# Mutating a minibinder against a DUF2442 domain

The target is a DUF2442 domain-containing protein from the Terrabacteria group.

Target sequence: MTISTSSDALAHPRAATVTVEASSLRVAVEDGREISVPLAWFDWLAKATDDQRRDFTLIGGGAGIWWEALDDGISVPRLFGLPEDI

Starting binder, the first template: GPLRVRVRLKSKRAHILVENEDTGIVYLLPKPIRVEDDDGVSYIATIKNPLRNGTYVVIVEVPDEGRTYNVTVVIVNGVATITAPDDLEVEIVN

A model of the two together, with the target as the first chain:
């Protein structure tokens, strides 16, 4: 039996909740998956103060996490290893 | 080679995302190159490995304006063409 697991939810991870922890960033997406990544992966975020790290917005319907004061952000699909064609 | 799109805005604060129409996946592009001049700000959005054939939508969010611009980029045989709103200055650059 062949099973297709392709779906829009799996192809389009959209952040629902982002939590900044002491050394990691925890991202929960709308389809129920969750990932925790080291802050050190993002030098500009790792250098920031705790207040700056917590001051983010979700953009593109959750496709991006943006830190206005740091003028930088994280692409949510890239956290889940989606294609590097961008 | 990379596909580069230049967008000229008055605002120094904009977010640039790209939707790959084939997959429907929307990506936040890395921090774009910004060049300020007397008349505004040029943002350079780079797609490193563009499709040979297909369509991207470059999504430009400008919080100061409360507006989002959509720029459609159609690629046919590796050649890109743009459809953009009349009030947005956009071009493909090399």
């Amino acid at each position: 039996m062949t099973i297709s697991t392709s779906s829009d939810a799996l192809a389009h991870p959209r952040a629902a909740t982002v939590t900044v922890e002491a050394s990691s960033l925890r991202v929960a997406v709308e389809d129920g998956r969750e990932i925790s990544v080291p802050l050190a992966w993002f030098d500009w975020l790792a250098k920031a103060t705790d207040d700056q790290r917590r001051d983010f917005t979700l953009i593109g319907g959750g496709a991006g996490i943006w830190w206005e004061a740091l003028d930088d952000g994280i692409s949510v699909p890239r956290l889940f290893g989606l294609p590097e064609d961008i | 080679g990379p596909l580069r799109v230049r967008v000229r805005l008055k605002s120094k604060r904009a977010h640039i995302l790209v939707e790959n129409e084939d997959t429907g996946i929307v990506y936040l592009l890395p921090k774009p190159i910004r060049v300020e001049d007397d008349d505004g700000v040029s943002y350079i959005a780079t797609i490193k490995n563009p499709l040979r054939n297909g369509t991207y939508v470059v999504i430009v969010e400008v919080p100061d304006e409360g507006r989002t611009y959509n720029v459609t980029v159609v690629i046919v045989n590796g050649v890109a063409t743009i459809t953009a709103p009349d009030d947005l200055e956009v071009e493909i650059v090399n």

All structures and binding outcomes here are computed, not measured.

1. Binder Arg34 forms a salt bridge with target Asp71, and binder Asn49 grazes target Asp85. How does R34N+N49A alter the interaction? It is predicted to be greatly diminished. Ala49 still grazes Asp85, but Asn34 has no stable partner, and binder Ile25 leaves target Leu82. The missing charge pair may contribute.

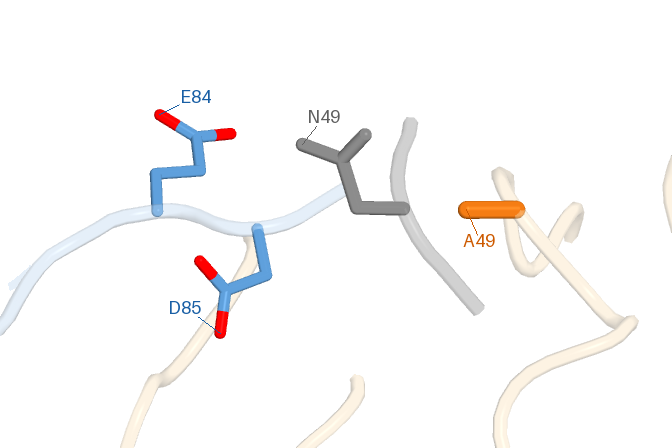
N49A near target Glu84 and Asp85, with the old side chain gray, the new one orange and target residues blue. Only one of the repeated predictions is pictured each time, with dashes for its possible hydrogen bonds; the description keeps to bonds found in a majority of the models.

2. Binder Leu17 rests on target Gly60, while binder Ile25 packs against target Ala11, His12, Pro77 and Leu82. Is L17V+I25V a downgrade from the template? Yes, a large predicted one, with no reliable placement on the target. The shorter valines may fall short of these surfaces.

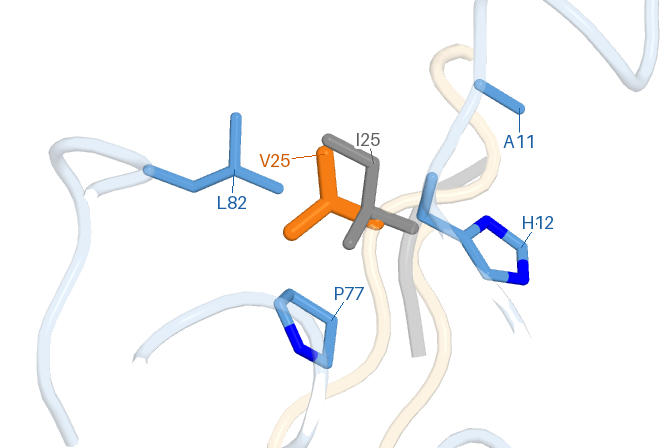
I25V with target Ala11, His12, Pro77 and Leu82.

3. Binder Val26 touches target Ala63, and binder Glu36 has no lasting contact. Would V26E+E36Y bind better or worse? Worse, by prediction. Tyr36 finds no partner, but Glu26 pairs with target Arg14, and binder Lys31 with target Asp72. These salt bridges may not repay the lost nonpolar contact.

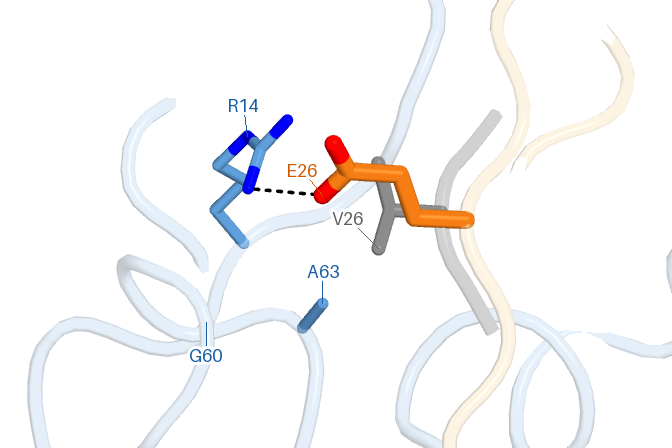
V26E with target Arg14, Gly60 and Ala63.

4. Binder His15 lies against target Ile59 and Trp66, and binder Val26 against target Ala63. What is the impact of H15E+V26T? Most likely strongly negative for modelled binding. No convincing complex emerges, perhaps because both mutations raise polarity against nonpolar side chains.

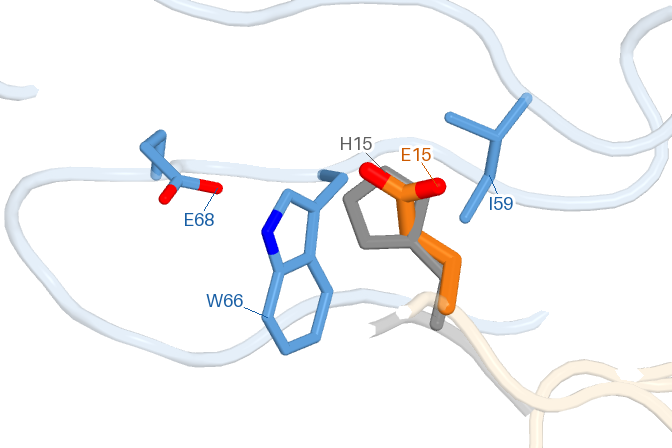
H15E with target Ile59, Trp66 and Glu68.

5. Binder Val18 brushes target Ile86, and binder Tyr27 packs on target Pro77 and Ile86. What does V18N+Y27R do to the interaction? It is predicted to weaken sharply, leaving the pose uncertain. An amide and a charge probably suit this hydrophobic patch poorly.

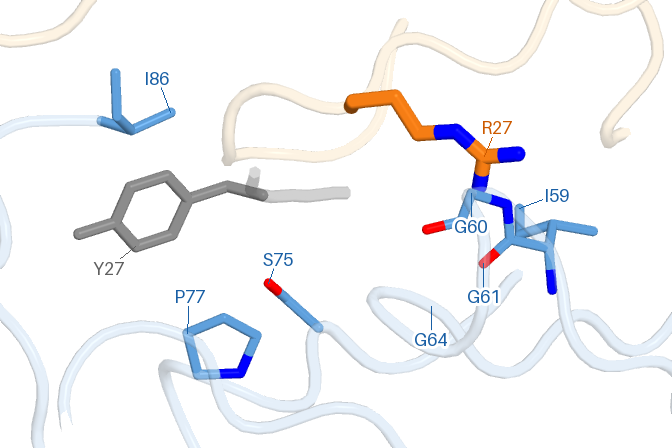
Y27R overlaid on the template's pose, near target Ser75, Pro77 and Ile86.

6. V18E+R34L changes the binder's light contact with target Ile86 and its salt bridge to target Asp71. Is this a step down? Yes, a steep one in the prediction, with no dependable pose. Plausibly, acid is unwelcome beside Ile86, and leucine cannot pair with Asp71.

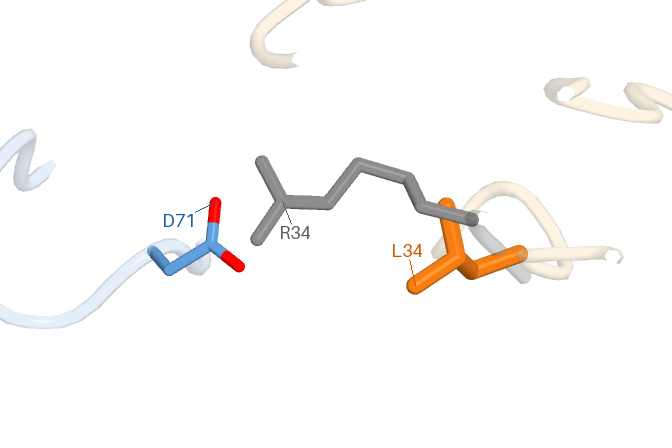
R34L with target Asp71.

7. Binder Gly24 makes a backbone hydrogen bond to target His12, and binder Arg34 pairs with target Asp71. Would G24F+R34V bind more or less tightly? Far less, the prediction says, and its position is unresolved. A ring may crowd the close backbone approach, while valine removes the charge.

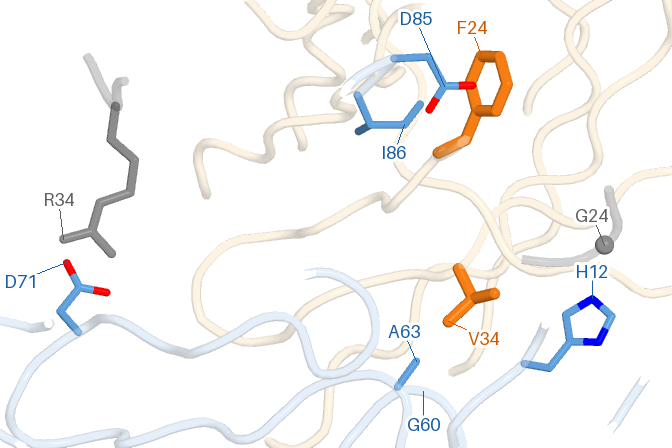
G24F+R34V overlaid on the template's pose, near target His12 and Asp71.

8. I25L+R34H alters the binder residue touching target Ala11, His12, Pro77 and Leu82, along with the partner of target Asp71. How does this affect binding? Negatively, most likely. Leu25 keeps only its packing on His12, and His34 makes no lasting contact. Isoleucine's particular shape seems to matter here.

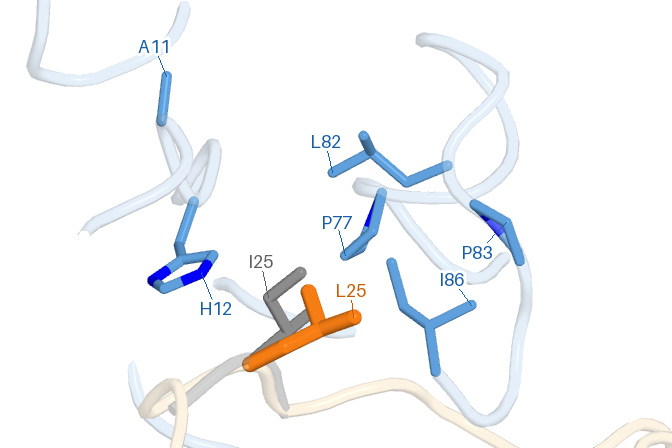
I25L with target Ala11, His12, Pro77 and Leu82.

9. Binder Arg13 forms a salt bridge with target Glu68, and binder Tyr27 covers target Pro77 and Ile86. How does R13K+Y27P change the interaction? It is expected to be much diminished, and no credible pose appears. Lysine keeps the charge, so suspicion falls on proline, which removes the aromatic ring and may distort the strand.

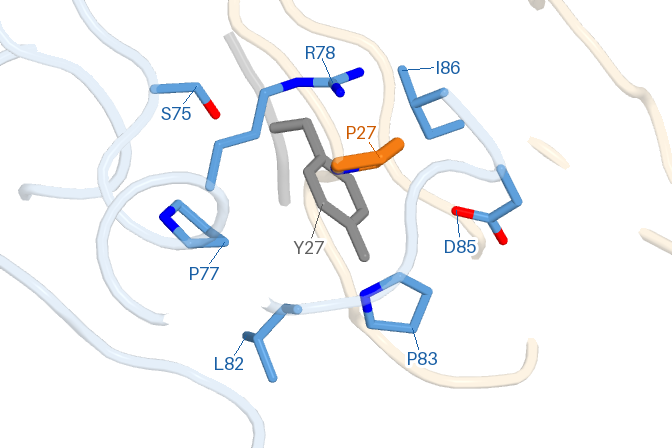
Y27P overlaid on the template's pose, near target Ser75, Pro77 and Ile86.

10. Binder Ile47 touches target Ile86, and binder Arg34 reaches target Asp71. Should R34M+I47V count as a downgrade? Yes, as modelled. Neither new residue holds a contact, and binder Leu28 leaves target Trp66. Methionine offers length without charge, and valine is probably too short.

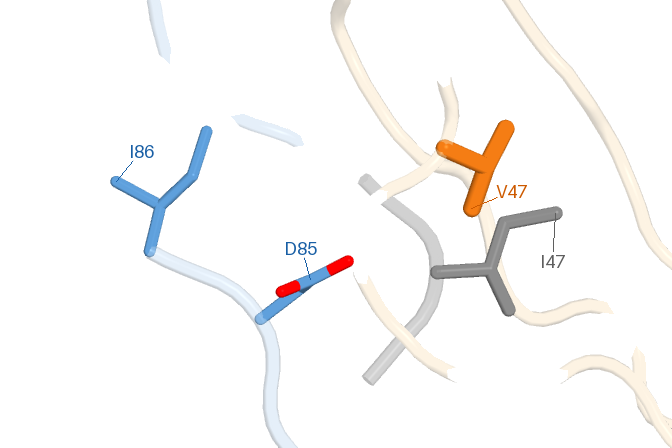
I47V with target Asp85 and Ile86.

11. Binder Ala14 has no stable contact, and binder Asn49 only skims target Asp85. Would A14V+N49T bind better or worse? Worse than the template, by prediction. Neither new residue engages the target, but the binder shifts: its His15 loses target Trp66 and its Ile25 loses target Leu82. The effect of these loop mutations appears indirect.

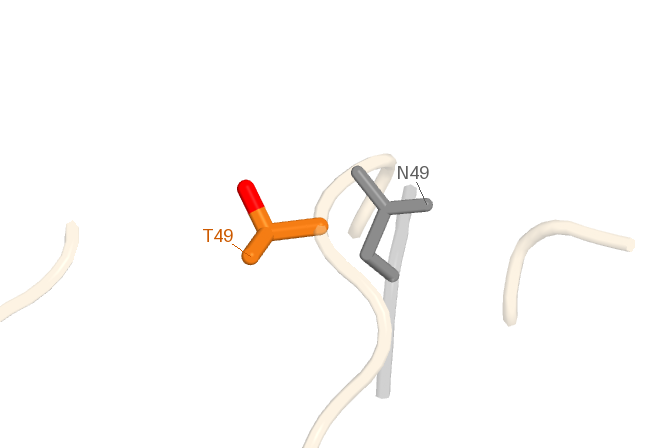
N49T, with the old binder overlaid on the new pose and no target residue close enough to draw.

12. Binder Val26 meets target Ala63, and binder Tyr27 meets target Pro77 and Ile86. How would you describe the impact of V26Y+Y27I? Very negative for predicted binding, with no trustworthy arrangement. Moving the ring one place along the strand may crowd one surface and leave the other underfilled.

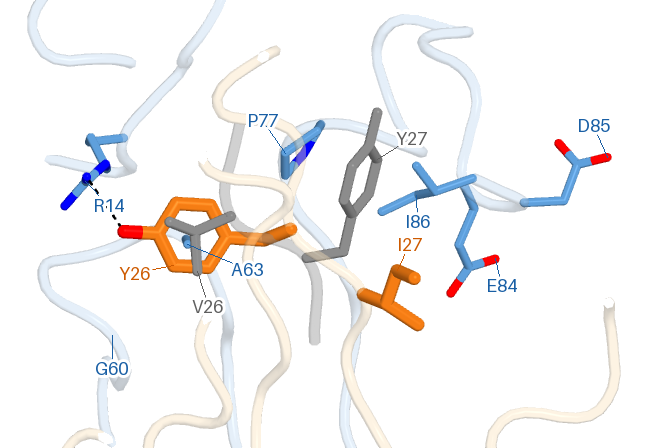
V26Y+Y27I with target Ala63, Pro77 and Ile86.

13. Binder His15 touches target Ile59 and Trp66. Binder Leu28 shares both, also packs on target Gly64, Gly73, Ile74 and Ser75, and makes a backbone hydrogen bond to Ser75. What happens to the interaction with H15Y+L28D? It is predicted to fall sharply, with no settled pose. Burying aspartate in this largely nonpolar site is probably costly, though tyrosine may contribute.

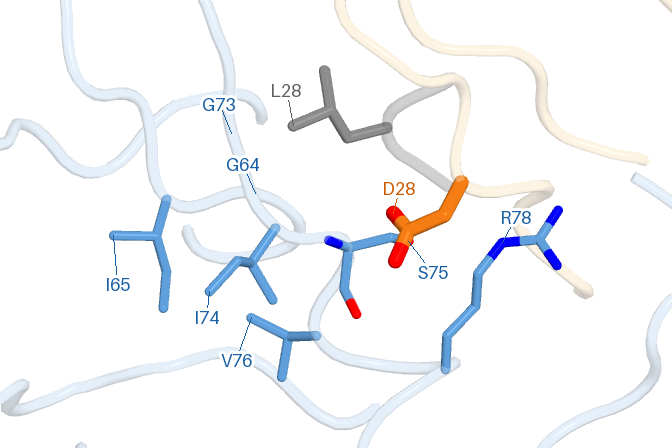
L28D overlaid on the template's pose, near target Gly64, Gly73, Ile74 and Ser75.

14. L17A+L28I changes the binder's contact with target Gly60 and its residue in the site around target Trp66. Is it a downgrade? Yes, a predicted one. Ile28 keeps all of leucine's contacts, but Ala17 loses Gly60, and binder Glu61 drops its hydrogen bond to that glycine's backbone. The shortening at position 17 is the likelier cause.

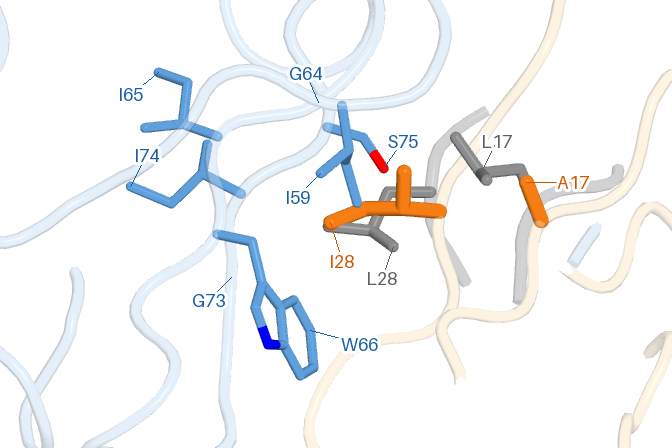
L17A+L28I with target Ile59, Gly64, Trp66 and Ser75.

15. Binder Lys48 grazes target Asp85 and Ile86, and binder Asn49 grazes Asp85. Would K48H+N49T bind better or worse? Better, by prediction, and it becomes the template. Neither new residue holds a steady contact, so the contacts leave the gain unexplained. N49T also appears in the weaker mutant 11, so its value alone is unknown.

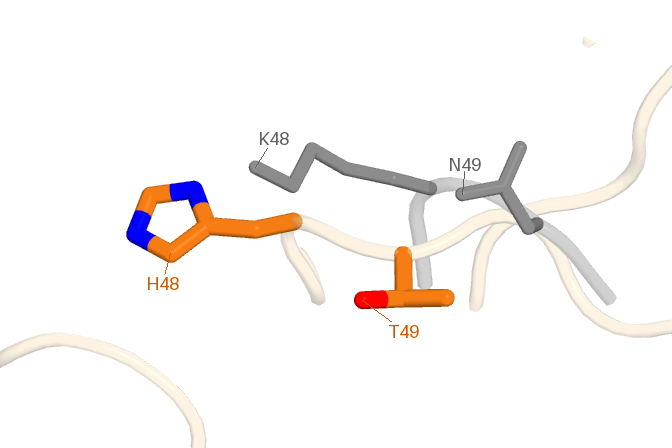
K48H+N49T, with the old binder overlaid on the new pose and no target residue close enough to draw.

16. In this template, binder Leu28 touches target Trp66, Gly73 and Ile74, while binder Gly54 has no stable partner. What is the impact of L28F+G54R? Most likely positive for computed binding, and both mutations are carried forward. The pose shifts: Phe28 leaves Ile74 but adds target Ile59, Gly64 and Ser75, including the backbone bond to Ser75. Binder Ile25 regains target Ala11 and Pro77, and binder Asn20 bonds to target Asp85, though binder His15 loses a hydrogen bond to target Glu68. Arg54 merely brushes Asp85. The ring may fill its site better, but neither mutation is tested alone.

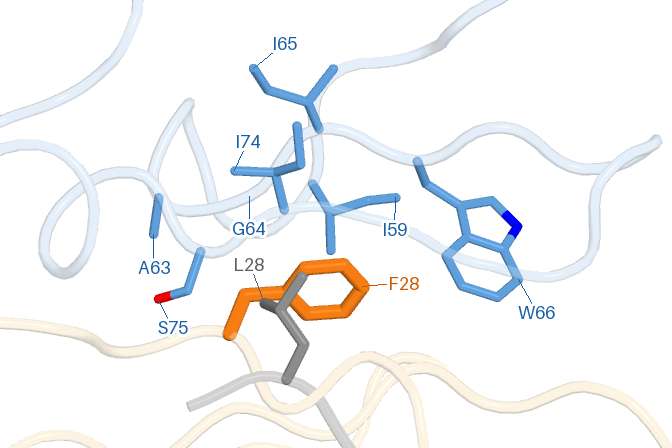
L28F with target Ile59, Gly64, Trp66 and Ser75.

17. Binder His15 packs on target Ile59 and Trp66, and binder Leu51 on target Asp85. How does H15R+L51D alter the interaction? It is predicted to be diminished. Arg15 keeps the packing and adds a salt bridge to target Glu68, but Asp51 loses contact. As the pose moves, binder Asn20 releases Asp85 and binder Leu17 leaves target Gly60. Repulsion between the aspartates may outweigh the new bridge.

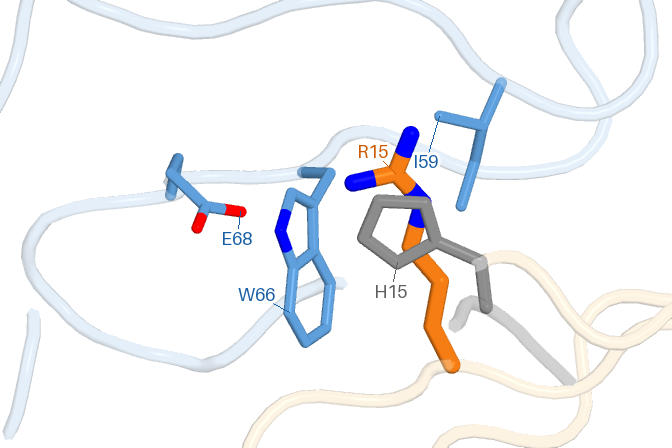
H15R with target Ile59, Trp66 and Glu68.

The best design is mutant 16, carrying L28F+K48H+N49T+G54R. It has a confidently modelled interface and is predicted to bind far better than the start.

Its sequence: GPLRVRVRLKSKRAHILVENEDTGIVYFLPKPIRVEDDDGVSYIATIHTPLRNRTYVVIVEVPDEGRTYNVTVVIVNGVATITAPDDLEVEIVN

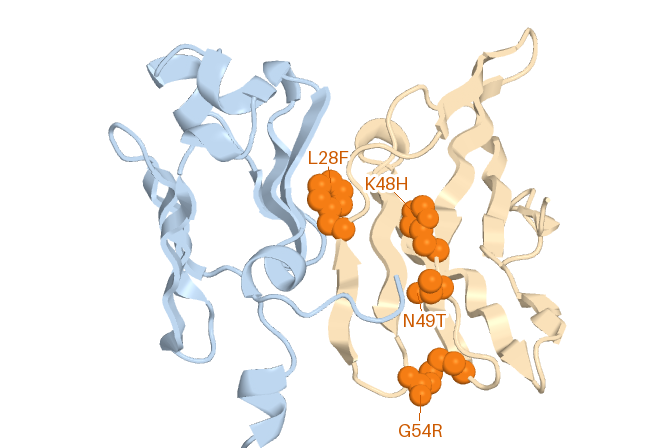
The final complex, with the target pale blue, the binder pale orange and side chains that differ from the start as orange spheres.

What does this target want? Because every mutant changes a pair of residues, single-position preferences remain inferences. The predictions favor a hydrophobic binder strand, held by backbone hydrogen bonds from Gly24 to target His12 and from Phe28 to target Ser75. Along it, they favor isoleucine at 25 against target Ala11, Pro77 and Leu82, a compact valine at 26 against target Ala63, tyrosine at 27 against target Pro77 and Ile86, and a large nonpolar side chain at 28 beside target Ile59 and Trp66. Binder His15 and Leu17 extend the packing around target Ile59, while binder Val18, Ile47 and His48 meet target Ile86 in the final model.

At the edges, the predictions favor positive charge facing target Glu68 and Asp71, supplied finally by binder Arg13 and Lys31, and neutral hydrogen bonding to target Asp85 from binder Asn20 and Tyr56. Every mutant replacing binder Arg34 fares worse, although its salt bridge is absent from the final model. The predictions disfavor charges on the nonpolar patches, shortened packing residues, bulk at binder positions 24 and 26, proline in the contact strand, and acid beside target Asp85.